# Mutating a minibinder against DarP

The target is the dual-action ribosomal maturation protein DarP from Escherichia coli O81.

Target sequence: MTKQPEDWLDDVPGDDIEDEDDEIIWVSKSEIKRDAEELKRLGAEIVDLGKNALDKIPLDADLRAAIELAQRIKMEGRRRQLQLIGKMLRQRDVEPIRQALDKLKNRHNQQVVLFHKLENLRDRLIDQGDDAIAEVLNLWPDADRQQLRTLIRNAKKEKEGNKPPKSARQIFQYLRELAENEG

Starting binder sequence: SEYERALASLRRLSRQPAYSASKRLKEKAKRVARERGFSKEEEKEYFRRELERILEEFEEFFETRLLPNLLKLSFEEKKELIEKFFDERLSQ

In silico complex, binder last:
Amino acid sequence: MTKQPEDWLDDVPGDDIEDEDDEIIWVSKSEIKRDAEELKRLGAEIVDLGKNALDKIPLDADLRAAIELAQRIKMEGRRRQLQLIGKMLRQRDVEPIRQALDKLKNRHNQQVVLFHKLENLRDRLIDQGDDAIAEVLNLWPDADRQQLRTLIRNAKKEKEGNKPPKSARQIFQYLRELAENEG
Amino acid sequence: SEYERALASLRRLSRQPAYSASKRLKEKAKRVARERGFSKEEEKEYFRRELERILEEFEEFFETRLLPNLLKLSFEEKKELIEKFFDERLSQ
Repeated sequence: MTKQPEDWLDDVPGDDIEDEDDEIIWVSKSEIKRDAEELKRLGAEIVDLGKNALDKIPLDADLRAAIELAQRIKMEGRRRQLQLIGKMLRQRDVEPIRQALDKLKNRHNQQVVLFHKLENLRDRLIDQGDDAIAEVLNLWPDADRQQLRTLIRNAKKEKEGNKPPKSARQIFQYLRELAENEG
Repeated sequence: SEYERALASLRRLSRQPAYSASKRLKEKAKRVARERGFSKEEEKEYFRRELERILEEFEEFFETRLLPNLLKLSFEEKKELIEKFFDERLSQ
């Protein structure tokens, strides 16, 4: 059994019954508790990631194993495992982990914003025709004007005939391809 | 920003050792009180004076040694410096 540093039992405020002087020290019990809760929340964020996202977080082997265990267990076992993960995080530099999580969140948010912009542009192409096509060509000069006109014409016919909006989906997919290739 | 995150990390890294140091000092104050025959009030005054001295020294250490090297020092180097600071002042 390897030597393990004493657990920082100070993570559990309230051990000191007579300690009137705690508020005089440089750091209060409430600040210690807040720090511990922050790290537990960070651990919970990592545990809630999917497999592909988890692979992008810089985790050492011990921390990764603890997180993967928490993903497999439920209820009270999970709560205890999250507390362990919080203690493990206290012994580590969490800034690379926070930066990786922030990058994942920013990428997701950018994709949601892009998705709504493309939906709006698709709808304007169907409603406004050539004016919106000019906007597409301003954004993506290599876009195929004739293909857009054909899809728009077909989307208008499908809308007027109460048909499934096949061409509207194709417009969105085409716009998505333009945005992805632009890089 | 990177600086702001590093500063928050350094503040978190400092909090637990400072709190643990106050508990270690409280135990030292009990020993000193037994050895020197202090009253309970004298024991509390010894603790308060020593704690204020150590924490004032830590604040100067933080501002003069840790902050100027905030982005140059690794997490482990910062941790070791902080632990050494308190151990030197609380060793028997």

All structures and binding effects here are computed rather than measured, and each verdict reflects how a structure prediction model judges the interface.

## Arginine 15 to tyrosine, phenylalanine 75 to serine

Problem: What follows when helix 1 loses a charge and helix 3 a ring?

Solution: Predicted binding is greatly reduced. In the parent sequence, Arg15 forms a salt bridge with target Asp35, and Phe75 rests against target Gln91, Arg92 and Asp93. The variant cannot be placed reliably, and either mutation could be responsible.

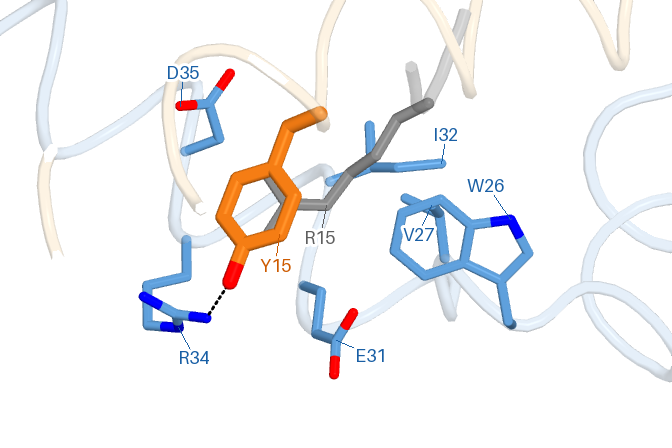
Arginine 15 to tyrosine near target Val27 and Asp35, with the old side chain gray, the new one orange and target residues blue. The close-ups each come from a single predicted structure, whose polar contacts are dashed; some don't hold up in repeat predictions, and the text doesn't count them.

## Glutamine 16 to lysine, tyrosine 19 to valine

Problem: How does helix 1 fare with an added charge and a smaller hydrophobic residue?

Solution: This variant is less likely to bind, by the model. Both original residues touch target Ile32, and Tyr19 also meets target Ile25 and Lys29. Valine may cover too little of this surface, though the new pose is uncertain.

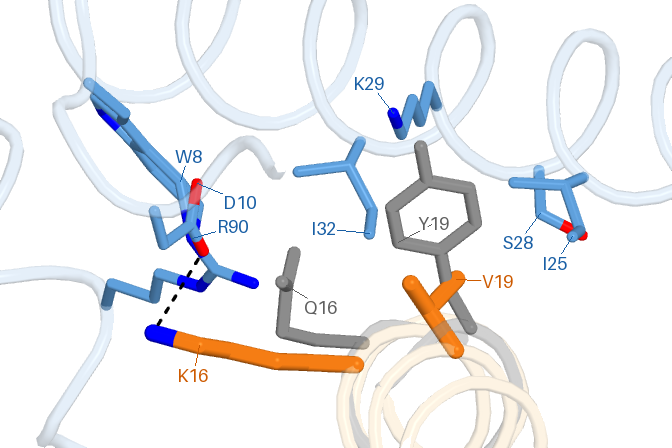
Tyrosine 19 to valine and glutamine 16 to lysine, with target Ile25, Lys29 and Ile32.

## Lysine 26 to threonine

Problem: Does this positive charge on helix 1 matter?

Solution: Predicted binding is essentially unchanged, and the parent sequence stays. Lysine only grazes target Glu18 and Asp19, so it probably contributes little. Threonine makes no lasting contact, and the pose shifts.

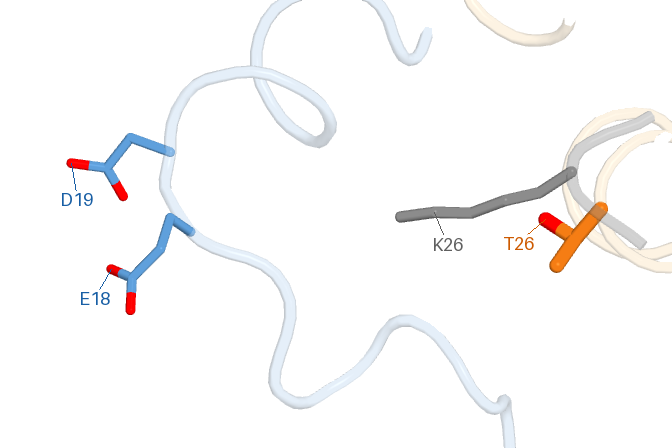
Lysine 26 to threonine, with target Glu18 and Asp19.

## Serine 14 to isoleucine, arginine 15 to asparagine, tyrosine 19 to tryptophan, phenylalanine 75 to aspartate

Problem: What do these mutations in helices 1 and 3 do together?

Solution: They bring a large predicted loss. The original residues touch target Trp26, Asp35, Ile32 and Arg92, respectively. With no dependable pose for the variant, the blame cannot be divided.

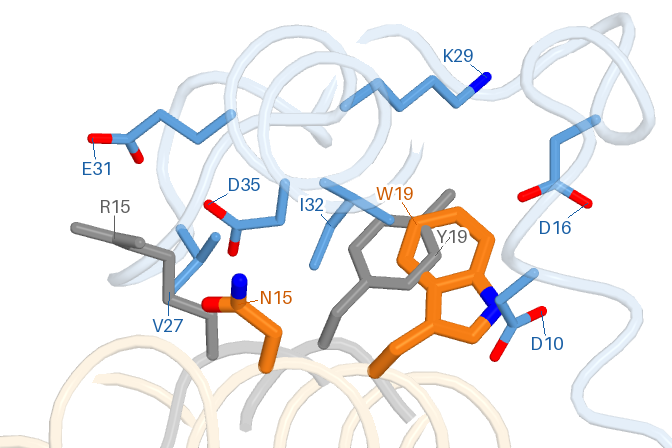
Tyrosine 19 to tryptophan and arginine 15 to asparagine, overlaid on the earlier pose near target Ile32 and Asp35.

## Glutamine 16 to tyrosine, tyrosine 19 to asparagine, lysine 26 to asparagine, phenylalanine 75 to lysine

Problem: Can a ring at binder position 16 stand in for those at 19 and 75?

Solution: The combination is predicted to be very harmful, and its placement is unclear. Polar replacements plausibly weaken the packing of binder Tyr19 on target Ile32 and of binder Phe75 around target Arg92.

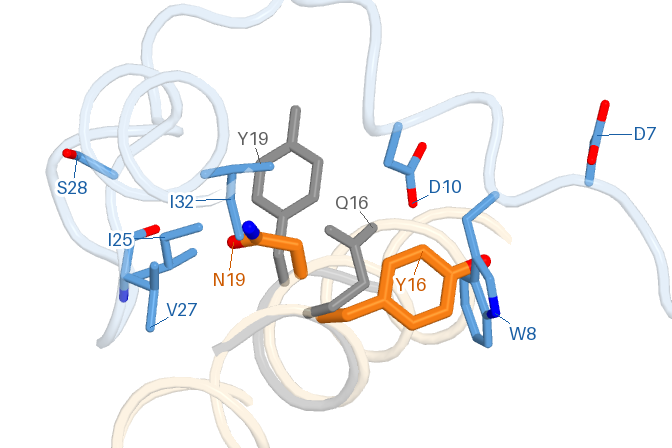
Tyrosine 19 to asparagine and glutamine 16 to tyrosine, overlaid on the earlier pose near target Ile25 and Ile32.

## Serine 22 to glutamine

Problem: What does a longer polar side chain do here on helix 1?

Solution: Predicted binding is improved, and this becomes the parent sequence. Serine merely brushes target Ile25. Glutamine packs against target Ile25 and Trp26 and hydrogen bonds to the backbone of Trp26 and Val27. Its length apparently brings an amide within reach of this loop.

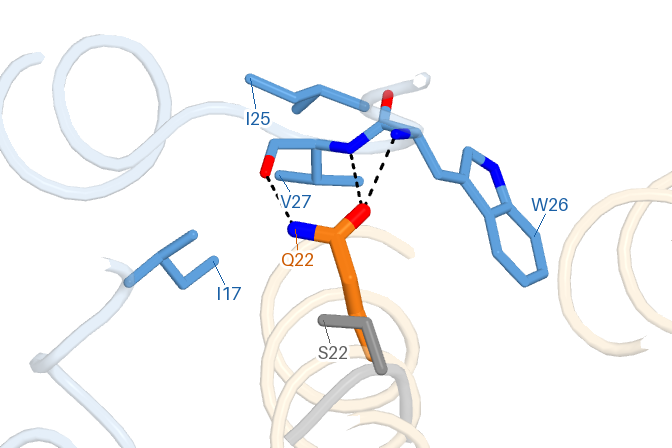
Serine 22 to glutamine, with target Ile25, Trp26 and Val27.

## Lysine 44 to arginine, leucine 55 to alanine

Problem: How does helix 2 respond to a different positive group and a trimmed side chain?

Solution: The pair gives a predicted gain and is carried forward. Lys44 has no stable partner, whereas arginine forms a salt bridge with target Glu23 and lies against target Ile24. Binder position 55 still touches target Trp26. Arginine looks the likelier contributor, but neither mutation is tested alone.

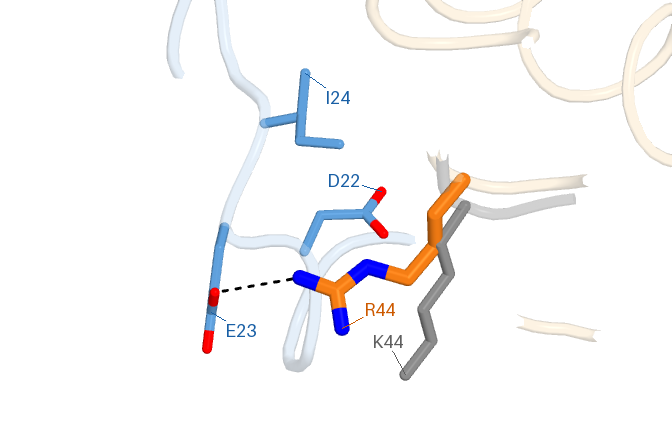
Lysine 44 to arginine, with target Asp22, Glu23 and Ile24.

## Glutamate 43 to arginine

Problem: What comes of reversing the neighboring charge on helix 2?

Solution: The mutation is predicted to be harmless, but is not kept. Glutamate has no regular contact, while arginine pairs with target Glu20. The pose shifts and binder Gln16 and Ser20 lose contacts with target Asp11, perhaps offsetting the new salt bridge.

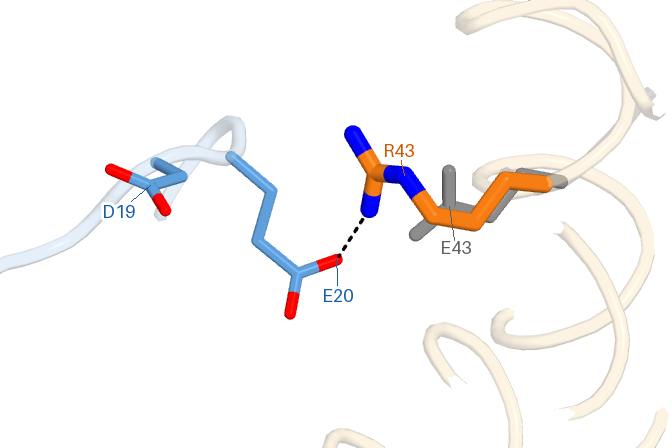
Glutamate 43 to arginine, with target Asp19 and Glu20.

## Arginine 15 to glutamine, tyrosine 19 to arginine

Problem: What if the arginine moves one turn along helix 1?

Solution: Predicted binding falls sharply, leaving no trustworthy pose. Neutral glutamine cannot keep the salt bridge to target Asp35, and arginine may poorly suit target Pro13, Val27 and Ile32, the nonpolar residues around the tyrosine.

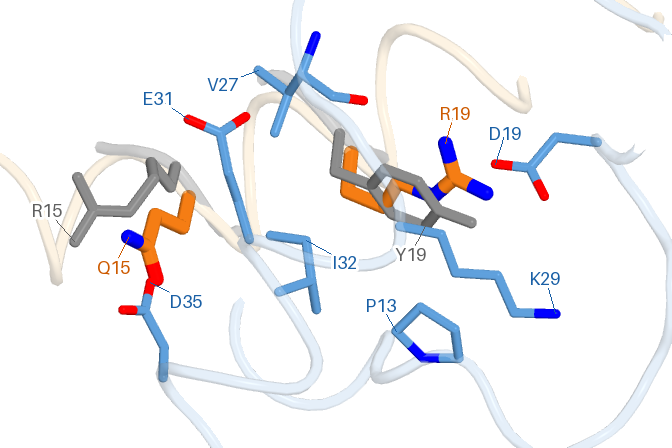
Tyrosine 19 to arginine and arginine 15 to glutamine, overlaid on the earlier pose near target Pro13, Ile32 and Asp35.

## Arginine 15 to tyrosine, tyrosine 19 to phenylalanine, phenylalanine 86 to proline, leucine 90 to histidine

Problem: How do these ring-bearing replacements in helices 1 and 3 fare?

Solution: The model finds the variant far less likely to bind and cannot settle its position. The charge facing target Asp35 disappears, as do Phe86 and Leu90, the binder residues covering target Trp8 from helix 3's end. Proline may also distort that helix, so this says little about phenylalanine at 19.

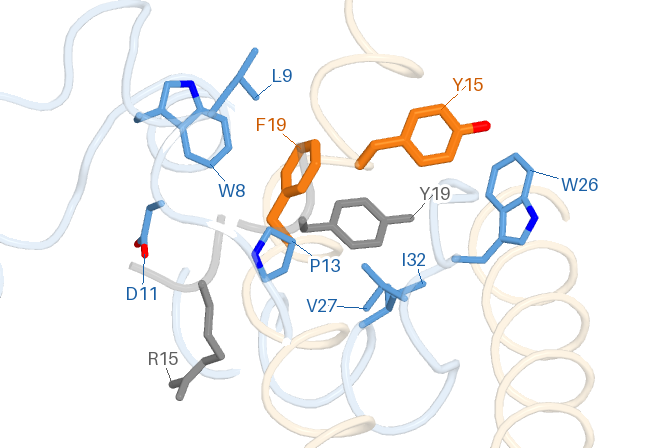
Tyrosine 19 to phenylalanine and arginine 15 to tyrosine, with target Pro13, Val27 and Ile32.

## Alanine 8 to arginine, proline 17 to alanine, lysine 23 to glutamate, phenylalanine 58 to histidine

Problem: What happens when helix 1 changes charges and loses a proline, while helix 2 takes a polar ring?

Solution: The set is predicted to boost binding and joins the parent sequence. Unlike alanine, Arg8 reaches target Glu95 for a salt bridge, while binder position 23 gives up one with target Glu18. Binder Ala17 and His58 retain contact with target Trp8 and Trp26, respectively. Removing proline may steady the helix, but no mutation can be credited alone.

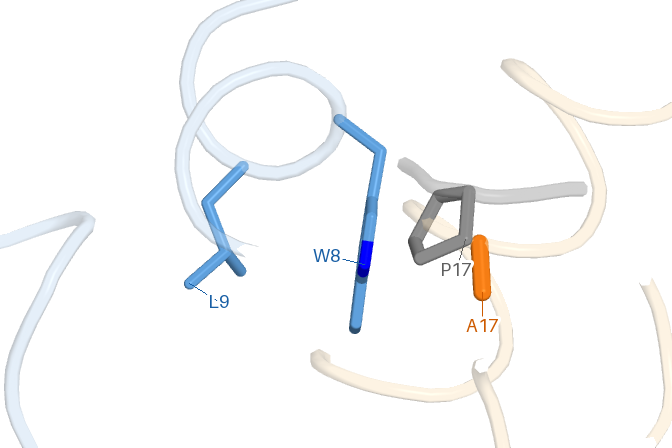
Proline 17 to alanine, with target Trp8 and Leu9.

## Alanine 17 to leucine, alanine 55 to isoleucine, lysine 79 to glutamine, isoleucine 82 to methionine

Problem: Do these mutations across all three helices make a difference?

Solution: Predicted binding holds about level, so none is kept. Binder positions 17 and 79 lose contact with target Trp8, suggesting that some of this packing is dispensable. Ile55 touches target Trp26, as alanine does.

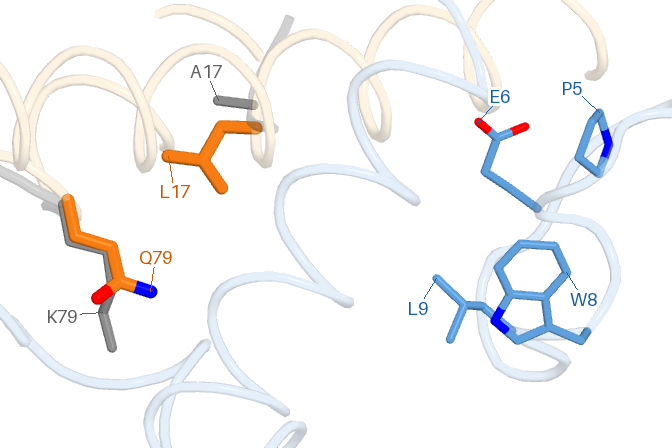
Lysine 79 to glutamine and alanine 17 to leucine, with target Trp8 and Leu9.

## Glutamine 16 to phenylalanine

Problem: Does this helix 1 site prefer an amide or a ring?

Solution: Phenylalanine is predicted to diminish binding. Glutamine hydrogen bonds to the backbone of target Trp8 and Asp11. The ring cannot, and instead meets target Ile32, Asp35, Leu39 and Arg90, while binder Arg12 loses its own bonds to the target backbone. The new packing seemingly fails to compensate.

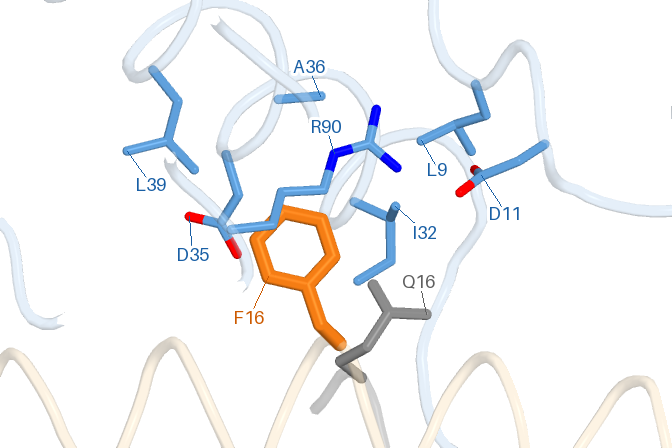
Glutamine 16 to phenylalanine, with target Asp11, Ile32, Leu39 and Arg90.

## Alanine 17 to leucine, alanine 18 to lysine, glutamate 23 to glutamine, histidine 58 to phenylalanine

Problem: What results from a bulkier helix 1 and a restored phenylalanine on helix 2?

Solution: Predicted binding is about the same, and the parent sequence stands. All four positions keep their partners, and Lys18 adds target Val27, though other contacts with target Trp8 lapse. Either ring at binder position 58 appears to suit target Trp26.

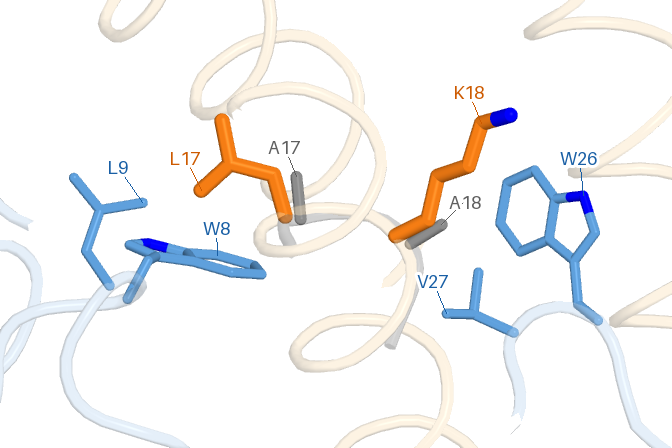
Alanine 18 to lysine and alanine 17 to leucine, with target Trp8, Trp26 and Val27.

## Serine 9 to arginine, glutamine 16 to threonine

Problem: What if one polar side chain on helix 1 grows and another shrinks?

Solution: A large predicted loss follows. Binder position 9 trades a hydrogen bond to target Asp93 for a salt bridge with target Glu95, which binder Arg8 loses. Threonine still touches target Trp8 and Leu9 but lacks glutamine's backbone hydrogen bonds, probably for want of reach. Either mutation may be responsible.

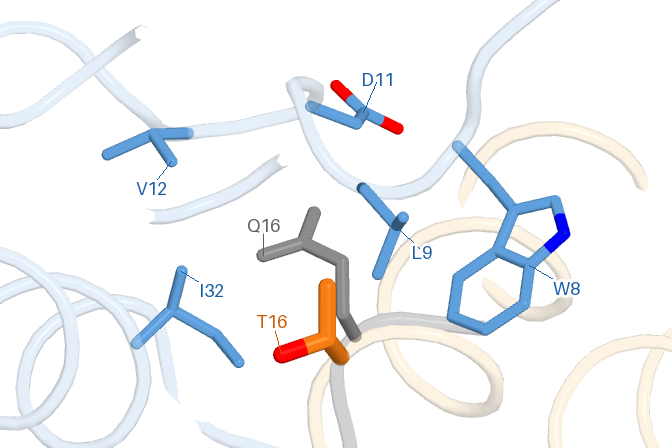
Glutamine 16 to threonine, with target Trp8, Leu9 and Asp11.

## Glutamine 22 to alanine

Problem: How does a small, helix-favoring residue serve here on helix 1?

Solution: Predicted binding is much reduced. Alanine touches target Ile25, but the hydrogen bonds to target Trp26 and Val27 vanish and the binder shifts. Together with the serine comparison, this suggests that glutamine anchors the loop.

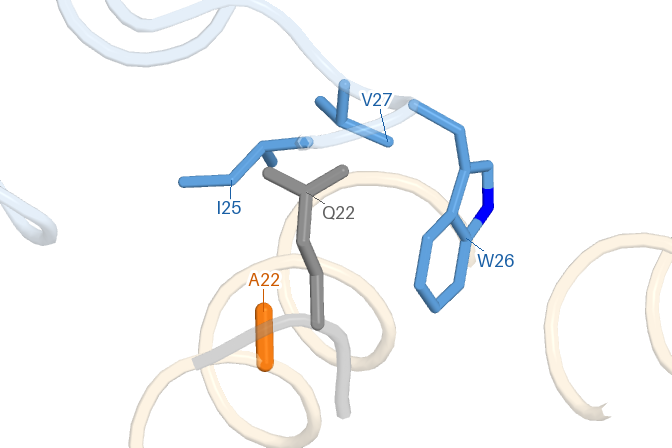
Glutamine 22 to alanine, with target Ile25, Trp26 and Val27.

## What DarP wants from a binder

The best design, with predicted binding far above the start, carries the new residues Arg8, Ala17, Gln22, Glu23, Arg44, Ala55 and His58.

Final binder sequence: SEYERALRSLRRLSRQAAYSAQERLKEKAKRVARERGFSKEEEREYFRRELERIAEEHEEFFETRLLPNLLKLSFEEKKELIEKFFDERLSQ

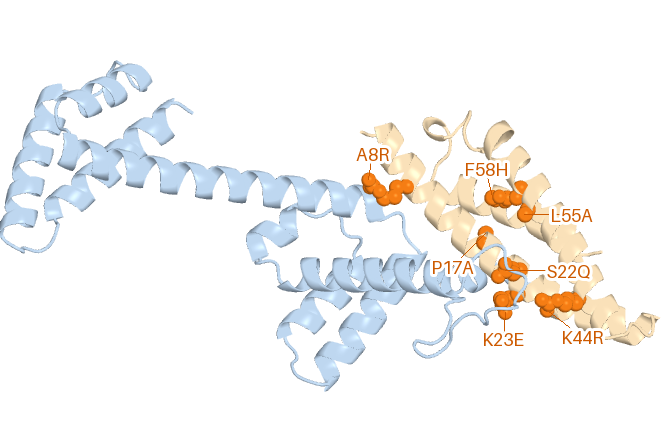
The final complex, with the target pale blue, the binder pale orange and side chains that differ from the start as orange spheres.

The predictions favor glutamines at binder positions 16 and 22, where long amides reach the target backbone; single mutations support both. They also favor Arg15 facing target Asp35, Tyr19 against target Val27 and Ile32, and Phe75 beside target Arg92, although that evidence comes from combined mutations.

Binder Arg8, paired with target Glu95, and binder Arg44, finally contacting target Asp22 and Ile24, both accompany predicted gains. Target Trp26 appears to accept small or larger aliphatic residues at binder position 55, and histidine or phenylalanine at 58.

The predictions argue against shortening either glutamine, placing phenylalanine at 16, or assuming that extra bulk or another salt bridge will help.